# Editing a minibinder against a Paenibacillus protein

The target is a YgiT-type zinc finger domain-containing protein from Paenibacillus.

Target sequence: MEKRCPCGDVMPMKLRTVIYSGKVEIDNVPIYTCPSCNRSEVFPVVKPDLTGLIGKLGAKPDKKTYLFNEVNELADLLVEAYQVRKSTDIAVVKPLTEERINMLLDLYTIAKSTGDEVWIAEIEKRLHQLSTMS

Starting binder sequence: VITYREFLRAFSNFRRAGEAGSKYRIEAAPAEIVFNGRRVPATFIILTADDRRLIAYYFEDPRSGRPRLSAELQ

The predicted pose of the binder on its target:
């Protein structure tokens, strides 16, 4: 997945670590980075979830490492794409997204049949995160 | 005990290990597990395809409320 920098170069997406308050590391954040001017931008699709995670940490967080792919399903697919295919290009990610949606729909059917409202809400959140790619 | 994401990876591996176009069944039932010395309500999940199966117990960690699974991997 790619984006054009204001400087004219193409900005590849990479999974990077965000440091918050000098104490918290948030791994596996999808970030566009320009190779020419080093400008960077968090992937806009996932930015609300990153902001939400940081907001829960407060002004004086304890030292800790978080995996961003634990809170954002699309970030998790990007981690899987890199681990399996050594690529985060959309052509690699799209089939993985379709497979993940199908698995979540199977689990959603089960969660609805059990009436587990917490599990239903969790699956709905994860499906919503993936819908931003289609 | 594994995380929800580790279960999804096991589920994905289970799907991919089958022949192209082969189907699996997914079934569930109420269950109870022991987690940190406590009996906790859970959902038993079984996926089956041909002679293969993946078994998991979905439950919520009673202290954190977070989803967890206890899975038997092949």

Every structure and every change in binding here is computed, not measured.

## The middle of the binder's first helix

Problem: Compare the F11E variant with its parent, the best design so far: which is predicted to bind more tightly?

Solution: The parent, by far. Binder Phe11 rests against target Met103 and Leu107, whereas the glutamate variant has no reliably modelled binding position. A negative charge probably suits this greasy patch poorly.

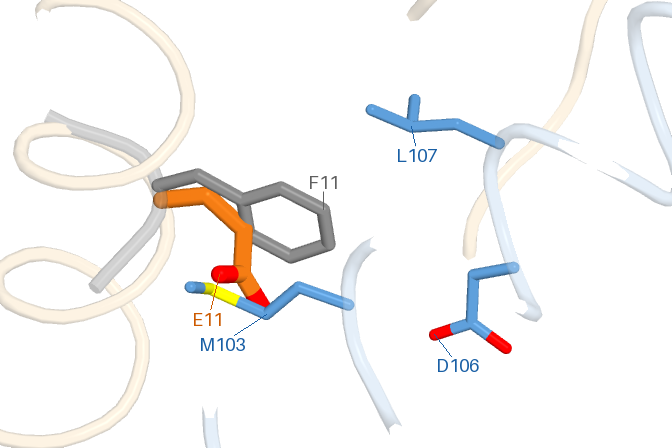
F11E is overlaid on the parent's pose, with the old side chain gray, the new one orange, and target Met103, Asp106 and Leu107 blue. In every panel, a dashed line is a polar contact in that particular model; only those that persist from model to model count as bonds in the text.

Problem: Is R15L with A28Y expected to be deleterious to binding?

Solution: Yes, severely. Binder Arg15 lies against target Met103 and forms a salt bridge with Glu99, while Ala28, on the binder's first strand, touches target Ile110. The variant yields no trustworthy complex. Lost charge pairing or crowding by tyrosine could be responsible.

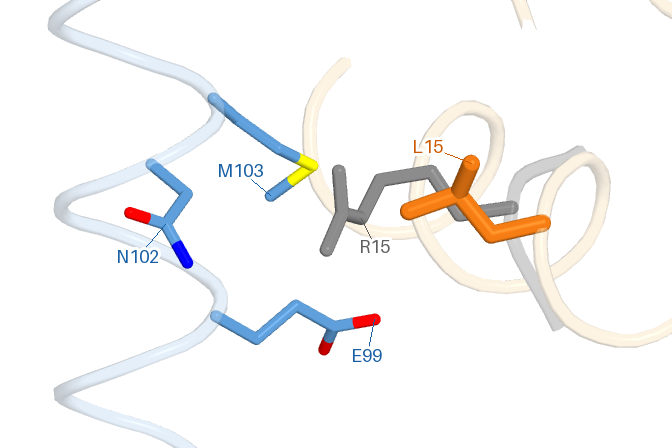
R15L is overlaid on the parent's pose near target Glu99, Asn102 and Met103.

Problem: Would a variant with R9D and F11N bind more weakly than the parent, or more strongly?

Solution: Far more weakly, by prediction, and its placement becomes uncertain. Binder Arg9 pairs with target Asp76, which an aspartate may repel, and asparagine removes the ring covering target Met103 and Leu107. Either change might suffice, and the starting design remains the parent.

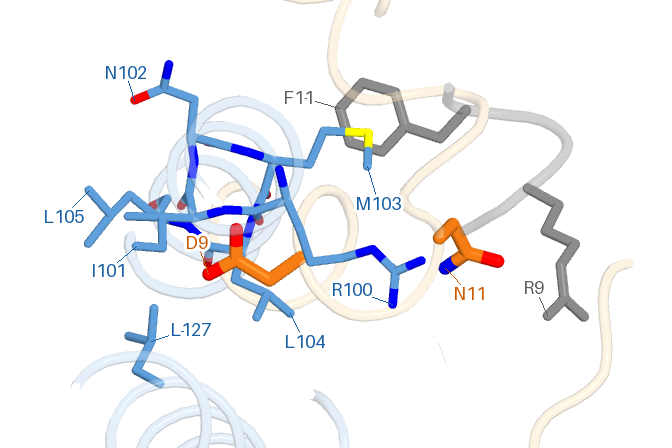
F11N and R9D are overlaid on the parent's pose, with target residues including Arg100, Met103 and Leu104.

## The binder's third strand

Problem: Is predicted binding lower or higher after Y58M and E60F?

Solution: Neither; it is essentially the same. Binder Met58 keeps the tyrosine's contact with target Trp119. Phe60 removes a negative charge near target Asp116 and reaches beyond Val118 to Trp119 and Glu122. Binder Arg5, however, loses hydrogen bonds to the target's backbone, perhaps offsetting any gain. Neither edit is kept.

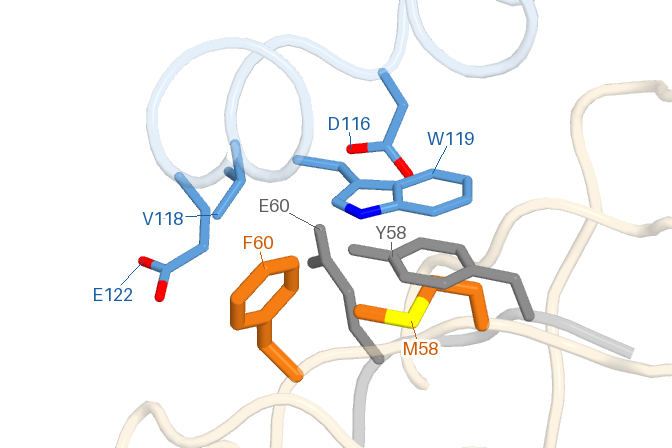
E60F and Y58M appear with target Asp116, Val118, Trp119 and Glu122.

Problem: Suppose we swap in Y58R. Would that be an upgrade for binding?

Solution: Yes, a predicted upgrade. Like the tyrosine, binder Arg58 leans on target Trp119, but it adds salt bridges to Asp116 and Glu122. Its long chain and positive tip seem well matched to an aromatic ring flanked by acids. This variant becomes the parent.

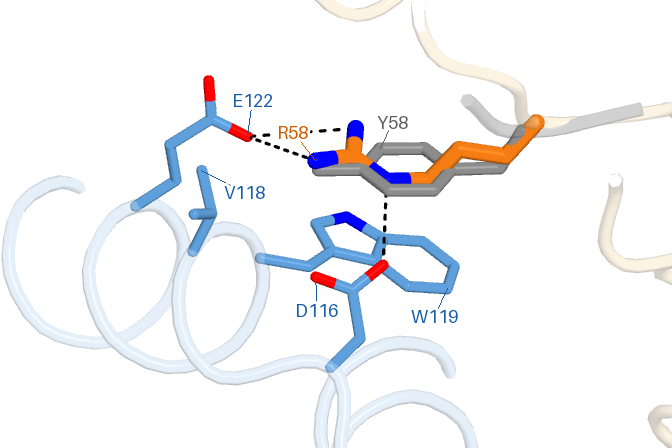
Y58R is shown beside target Asp116, Val118, Trp119 and Glu122.

## Across the binder's helix and sheet

Problem: Put plainly, do R5S, F11Y and I26R together help or harm predicted binding?

Solution: They harm it. Binder Ser5 trades a salt bridge to target Asp76 for hydrogen bonds with Asn69, Glu70 and Asp76. Binder Tyr11 and Arg26 keep the old packing and both engage target Asp106, by hydrogen bond and salt bridge respectively. These plausible contacts do not explain the decline.

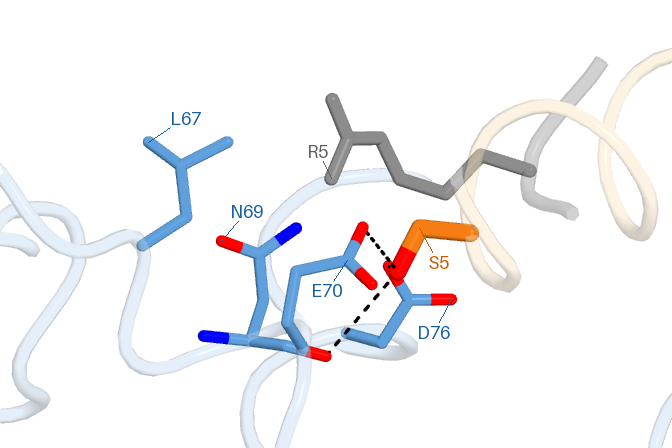
R5S is shown with target Leu67, Asn69, Glu70 and Asp76.

Problem: Compare the variant carrying R5S alone with the parent: which is modelled to bind more tightly?

Solution: Neither; they look equivalent. Serine again replaces the salt bridge with hydrogen bonds, and binder Thr3 and Tyr4 also bond to target Glu70. The trade seems even, which points to the other edits for the previous step's loss. The parent keeps Arg5.

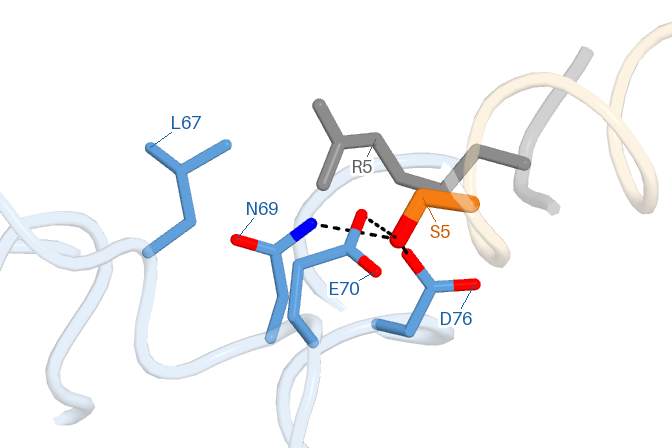
R5S appears among target Leu67, Asn69, Glu70 and Asp76.

Problem: Is R5S combined with R58D deleterious to predicted binding?

Solution: Yes, it is. Binder Asp58 loses the arginine's salt bridges and sets a negative charge beside target Asp116. The binder shifts, with its Ser5 now bonding to target Glu122. Since R5S alone is neutral, the charge reversal is the likelier cause.

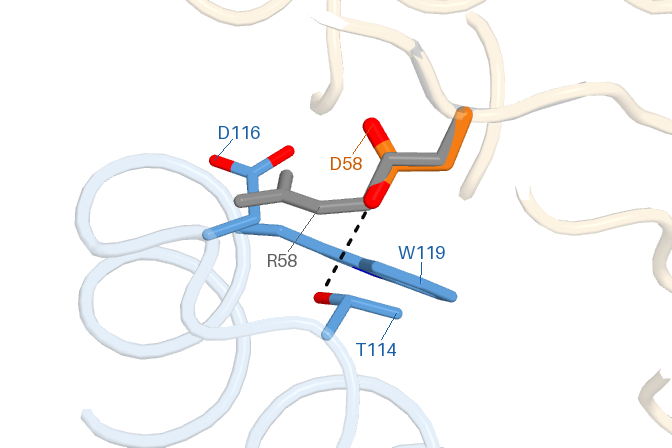
R58D is shown near target Thr114, Asp116 and Trp119, with the parent laid onto the new pose.

Problem: Would L8Y with Y24K make binding weaker or stronger?

Solution: Much weaker, the prediction says, with no convincing bound arrangement. In the parent, Leu8 nestles against target Arg100 and Met103, and the binder's loop residue Tyr24 hydrogen-bonds to target Asp106. Tyrosine may be too large at position 8, though the loop edit could also matter.

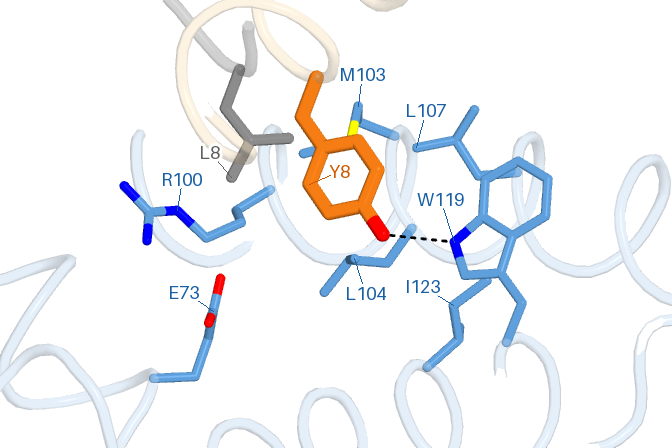
L8Y is drawn with target residues including Arg100, Met103, Leu104 and Leu107.

Problem: Is computed binding lower or higher after F11N and R58V?

Solution: Far lower. Asparagine removes the binder's aromatic contact with target Met103 and Leu107, and valine cannot pair with target Asp116 or Glu122 as arginine does. Weakening both patches may be why the binder cannot be placed with confidence.

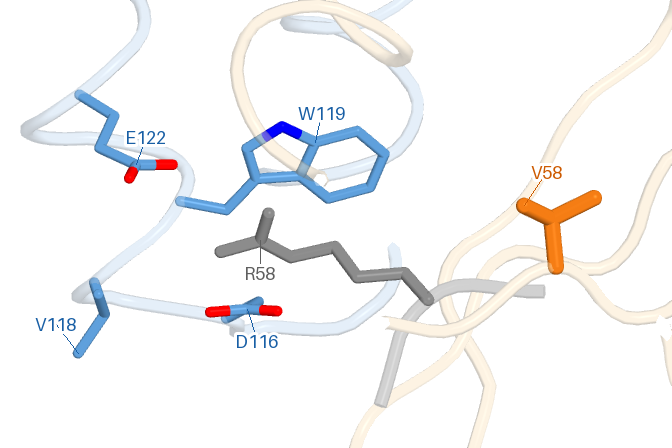
R58V is overlaid on the parent's pose beside target Asp116, Val118, Trp119 and Glu122.

Problem: Suppose Y4L, L8I and R58D go in together. Is that an upgrade?

Solution: No, a large predicted downgrade, without a dependable complex to inspect. Binder Tyr4 touches target Glu73 and Arg126, and leucine cannot reproduce its hydrogen bond to Glu73. Isoleucine reshapes the side chain facing target Arg100, while Asp58 probably repels target Asp116. The blame cannot be apportioned.

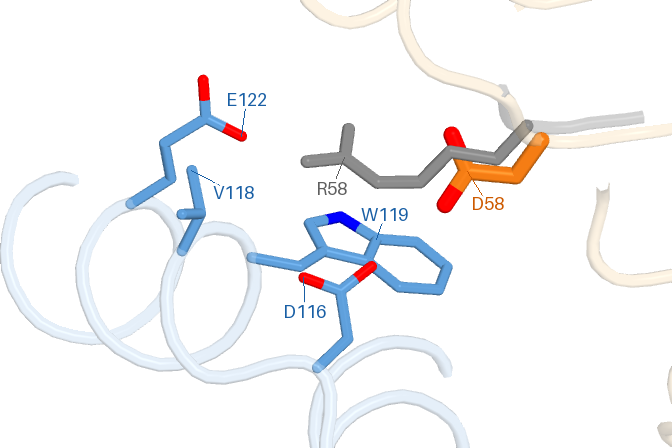
R58D is overlaid on the parent's pose beside target Asp116, Val118, Trp119 and Glu122.

Problem: Does I26R on its own help or harm expected binding?

Solution: It harms it. Binder Ile26, on the first strand, sits against target Asp106 and Ile110. Arginine still touches Ile110 and gains a salt bridge to Asp106, while binder Ile45 replaces Ala28 against Ile110. The contacts offer no clear explanation, but they show that a new salt bridge need not be a gain.

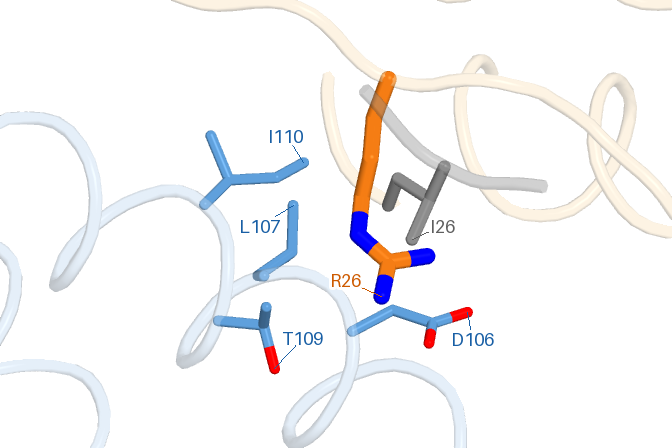
I26R appears with target Asp106, Leu107, Thr109 and Ile110.

Problem: Compare a variant carrying R5Y, R9W and E27M with the parent: which should bind more tightly?

Solution: The parent, by a wide predicted margin. Its Arg5 pairs with target Asp76, while its Arg9 and Glu27 only graze target Val84 and Ile110, respectively. The variant finds no credible fit, possibly because bulky aromatics replace positive charges near an acidic surface. Y58R is still the only edit retained.

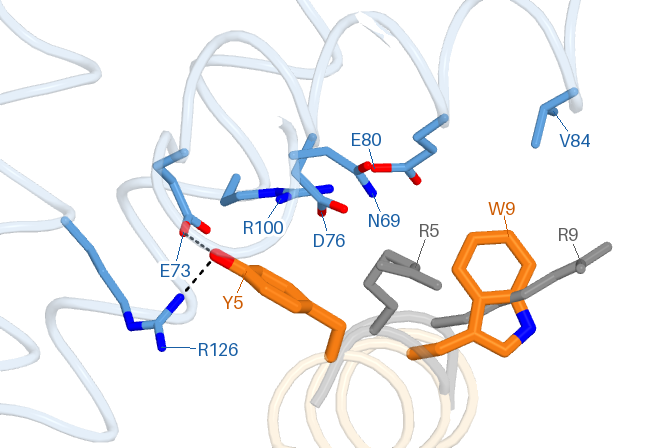
R5Y and R9W are shown with target residues including Glu73, Asp76, Glu80 and Val84.

Problem: Is modelled binding lower or higher after F11Y, S12R and L69F?

Solution: Much higher. Binder Tyr11 keeps a ring on target Met103 and Leu107 and adds a hydrogen bond to Asp106. Binder Arg12 exchanges serine's hydrogen bond to target Glu99 for a salt bridge with Glu80. On the binder's fourth strand, Phe69 reaches target Trp119, where leucine had no consistent contact. No single edit can claim the credit, and all three enter the parent.

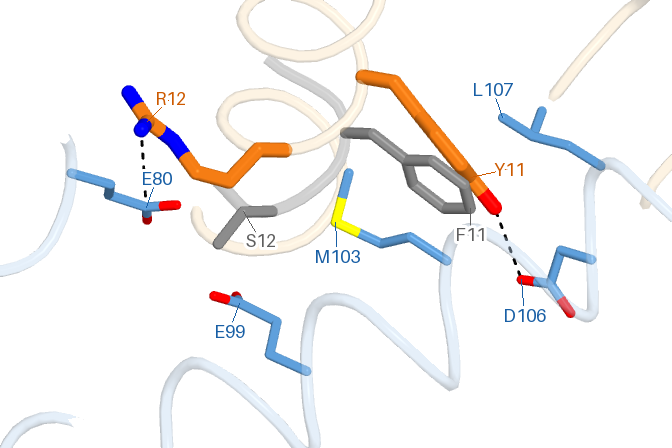
F11Y and S12R appear with target Glu80, Glu99, Met103, Asp106 and Leu107.

Problem: Suppose this parent receives R5S and I26R. Would that be an upgrade?

Solution: Yes, an upgrade is predicted, and both edits carry forward. Binder Arg5 here merely rests on target Asp76, whereas Ser5 hydrogen-bonds to Asn69, Glu70 and Asp76. Binder Arg26 stays on target Ile110 and pairs with Asp106, though Phe69 leaves target Trp119.

Earlier, R5S was neutral and I26R harmful. Perhaps serine now costs less because Arg5 has no salt bridge to lose. An edit's value appears to depend on the rest of the sequence.

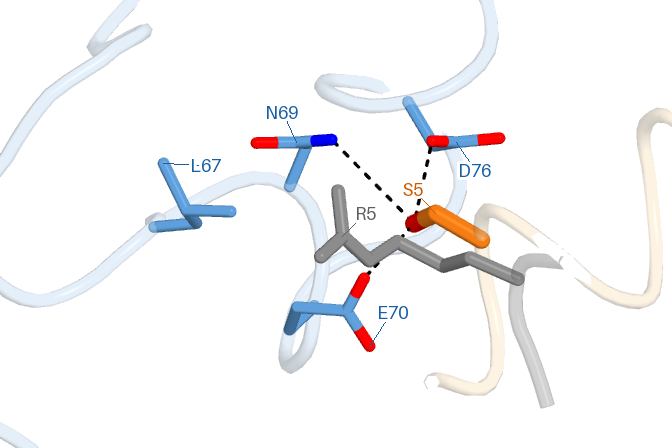
R5S is drawn beside target Leu67, Asn69, Glu70 and Asp76.

## Around target Glu73, Ile110 and Leu107

Problem: Is Y4N predicted to be deleterious to binding?

Solution: No, it is neutral. Binder Tyr4 hydrogen-bonds to target Glu73 and lies against Arg126, while the shorter asparagine only brushes them. New contacts elsewhere, including a salt bridge from binder Arg68 to target Glu70, may compensate. The parent keeps Tyr4.

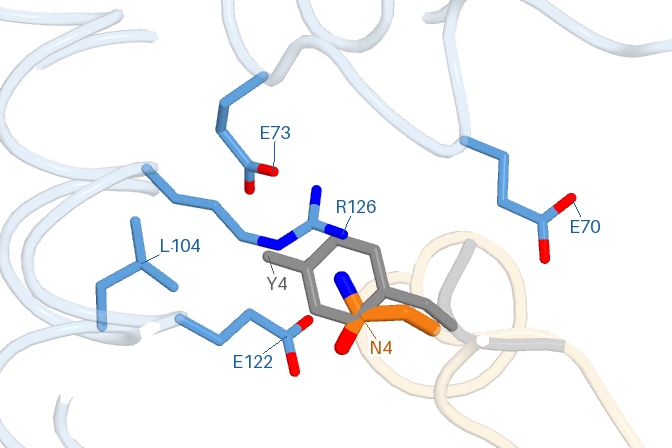
Y4N is shown with target Glu70, Glu73, Leu104, Glu122 and Arg126.

Problem: Would the I45M variant bind more weakly than the parent, or more strongly?

Solution: Probably neither; the predictions are roughly equal. On the binder's second strand, both side chains meet target Ile110 and Trp119, suggesting some latitude in hydrophobic shape. Ile45 stays.

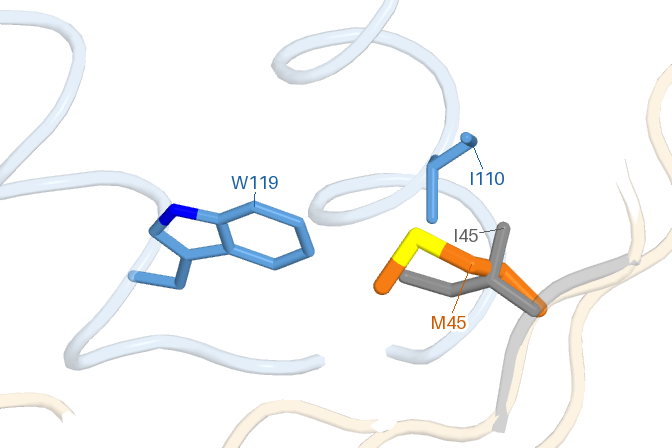
I45M appears beside target Ile110 and Trp119.

Problem: Is predicted binding lower or higher after F7L, L8F and A29K?

Solution: Far lower. Binder Leu7 loses phenylalanine's contact with target Leu107, while Phe8 spreads from target Arg100 onto Met103, Leu104 and Leu107. Binder Lys29 finds no lasting partner where alanine skimmed target Thr114. Binder Tyr4 also loses its bonds to target Glu70 and Glu73, so the redistributed bulk may unsettle the helix. These edits are dropped.

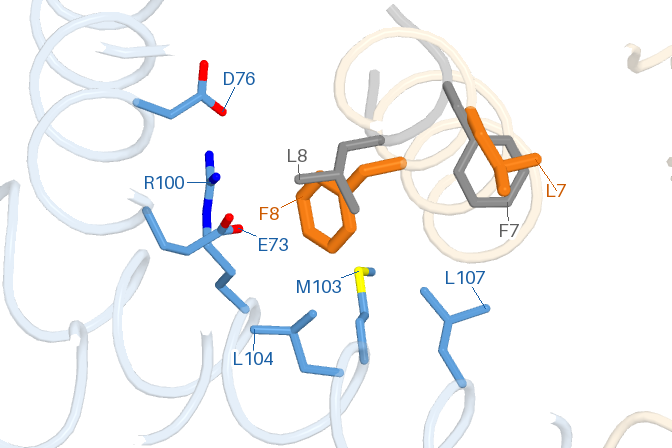
L8F and F7L are drawn with target residues including Arg100, Met103, Leu104 and Leu107.

## The whole interface

The best design carries R5S, F11Y, S12R, I26R, Y58R and L69F. Its interface is confidently modelled, and it is predicted to bind far better than the start.

Final binder sequence: VITYSEFLRAYRNFRRAGEAGSKYRREAAPAEIVFNGRRVPATFIILTADDRRLIAYRFEDPRSGRPRFSAELQ

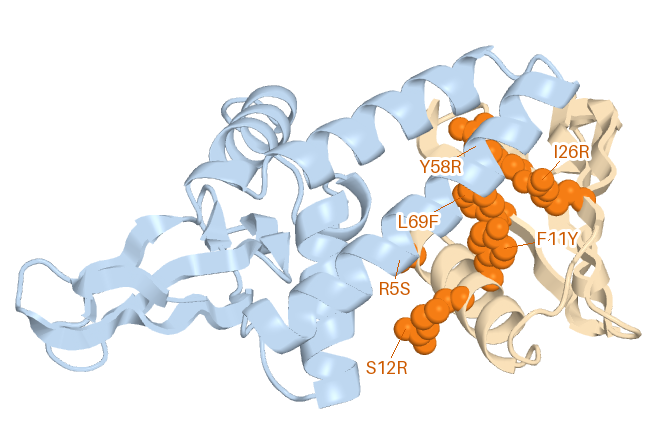
The final complex shows the target in pale blue and the binder in pale orange, with side chains that differ from the start as orange spheres.

The predictions favor a binder that covers the target's hydrophobic patches and meets the surrounding acids with positive charges. On the binder's helix, that means an aromatic ring at position 11 over target Met103 and Leu107, with Phe7 and Leu8 preserved, although those two were only ever edited alongside other positions. Binder arginines at 9, 12, 15 and 16 pair with the target's Asp76, Glu80, Glu99 and Asp106 cluster.

On the binder's sheet, the clearest preference is arginine at 58, beside target Trp119 and Asp116. Position 45 accepts isoleucine or methionine. Serine at 5 and arginine at 26 are favored only as a pair, in a binder already carrying Tyr11, Arg12 and Phe69.

The predictions argue against glutamate or asparagine at binder position 11, aspartate at 58, aromatic bulk at 8, and stripping arginine from 9 or 15. Of these warnings, only glutamate at 11 rests on an edit tested alone.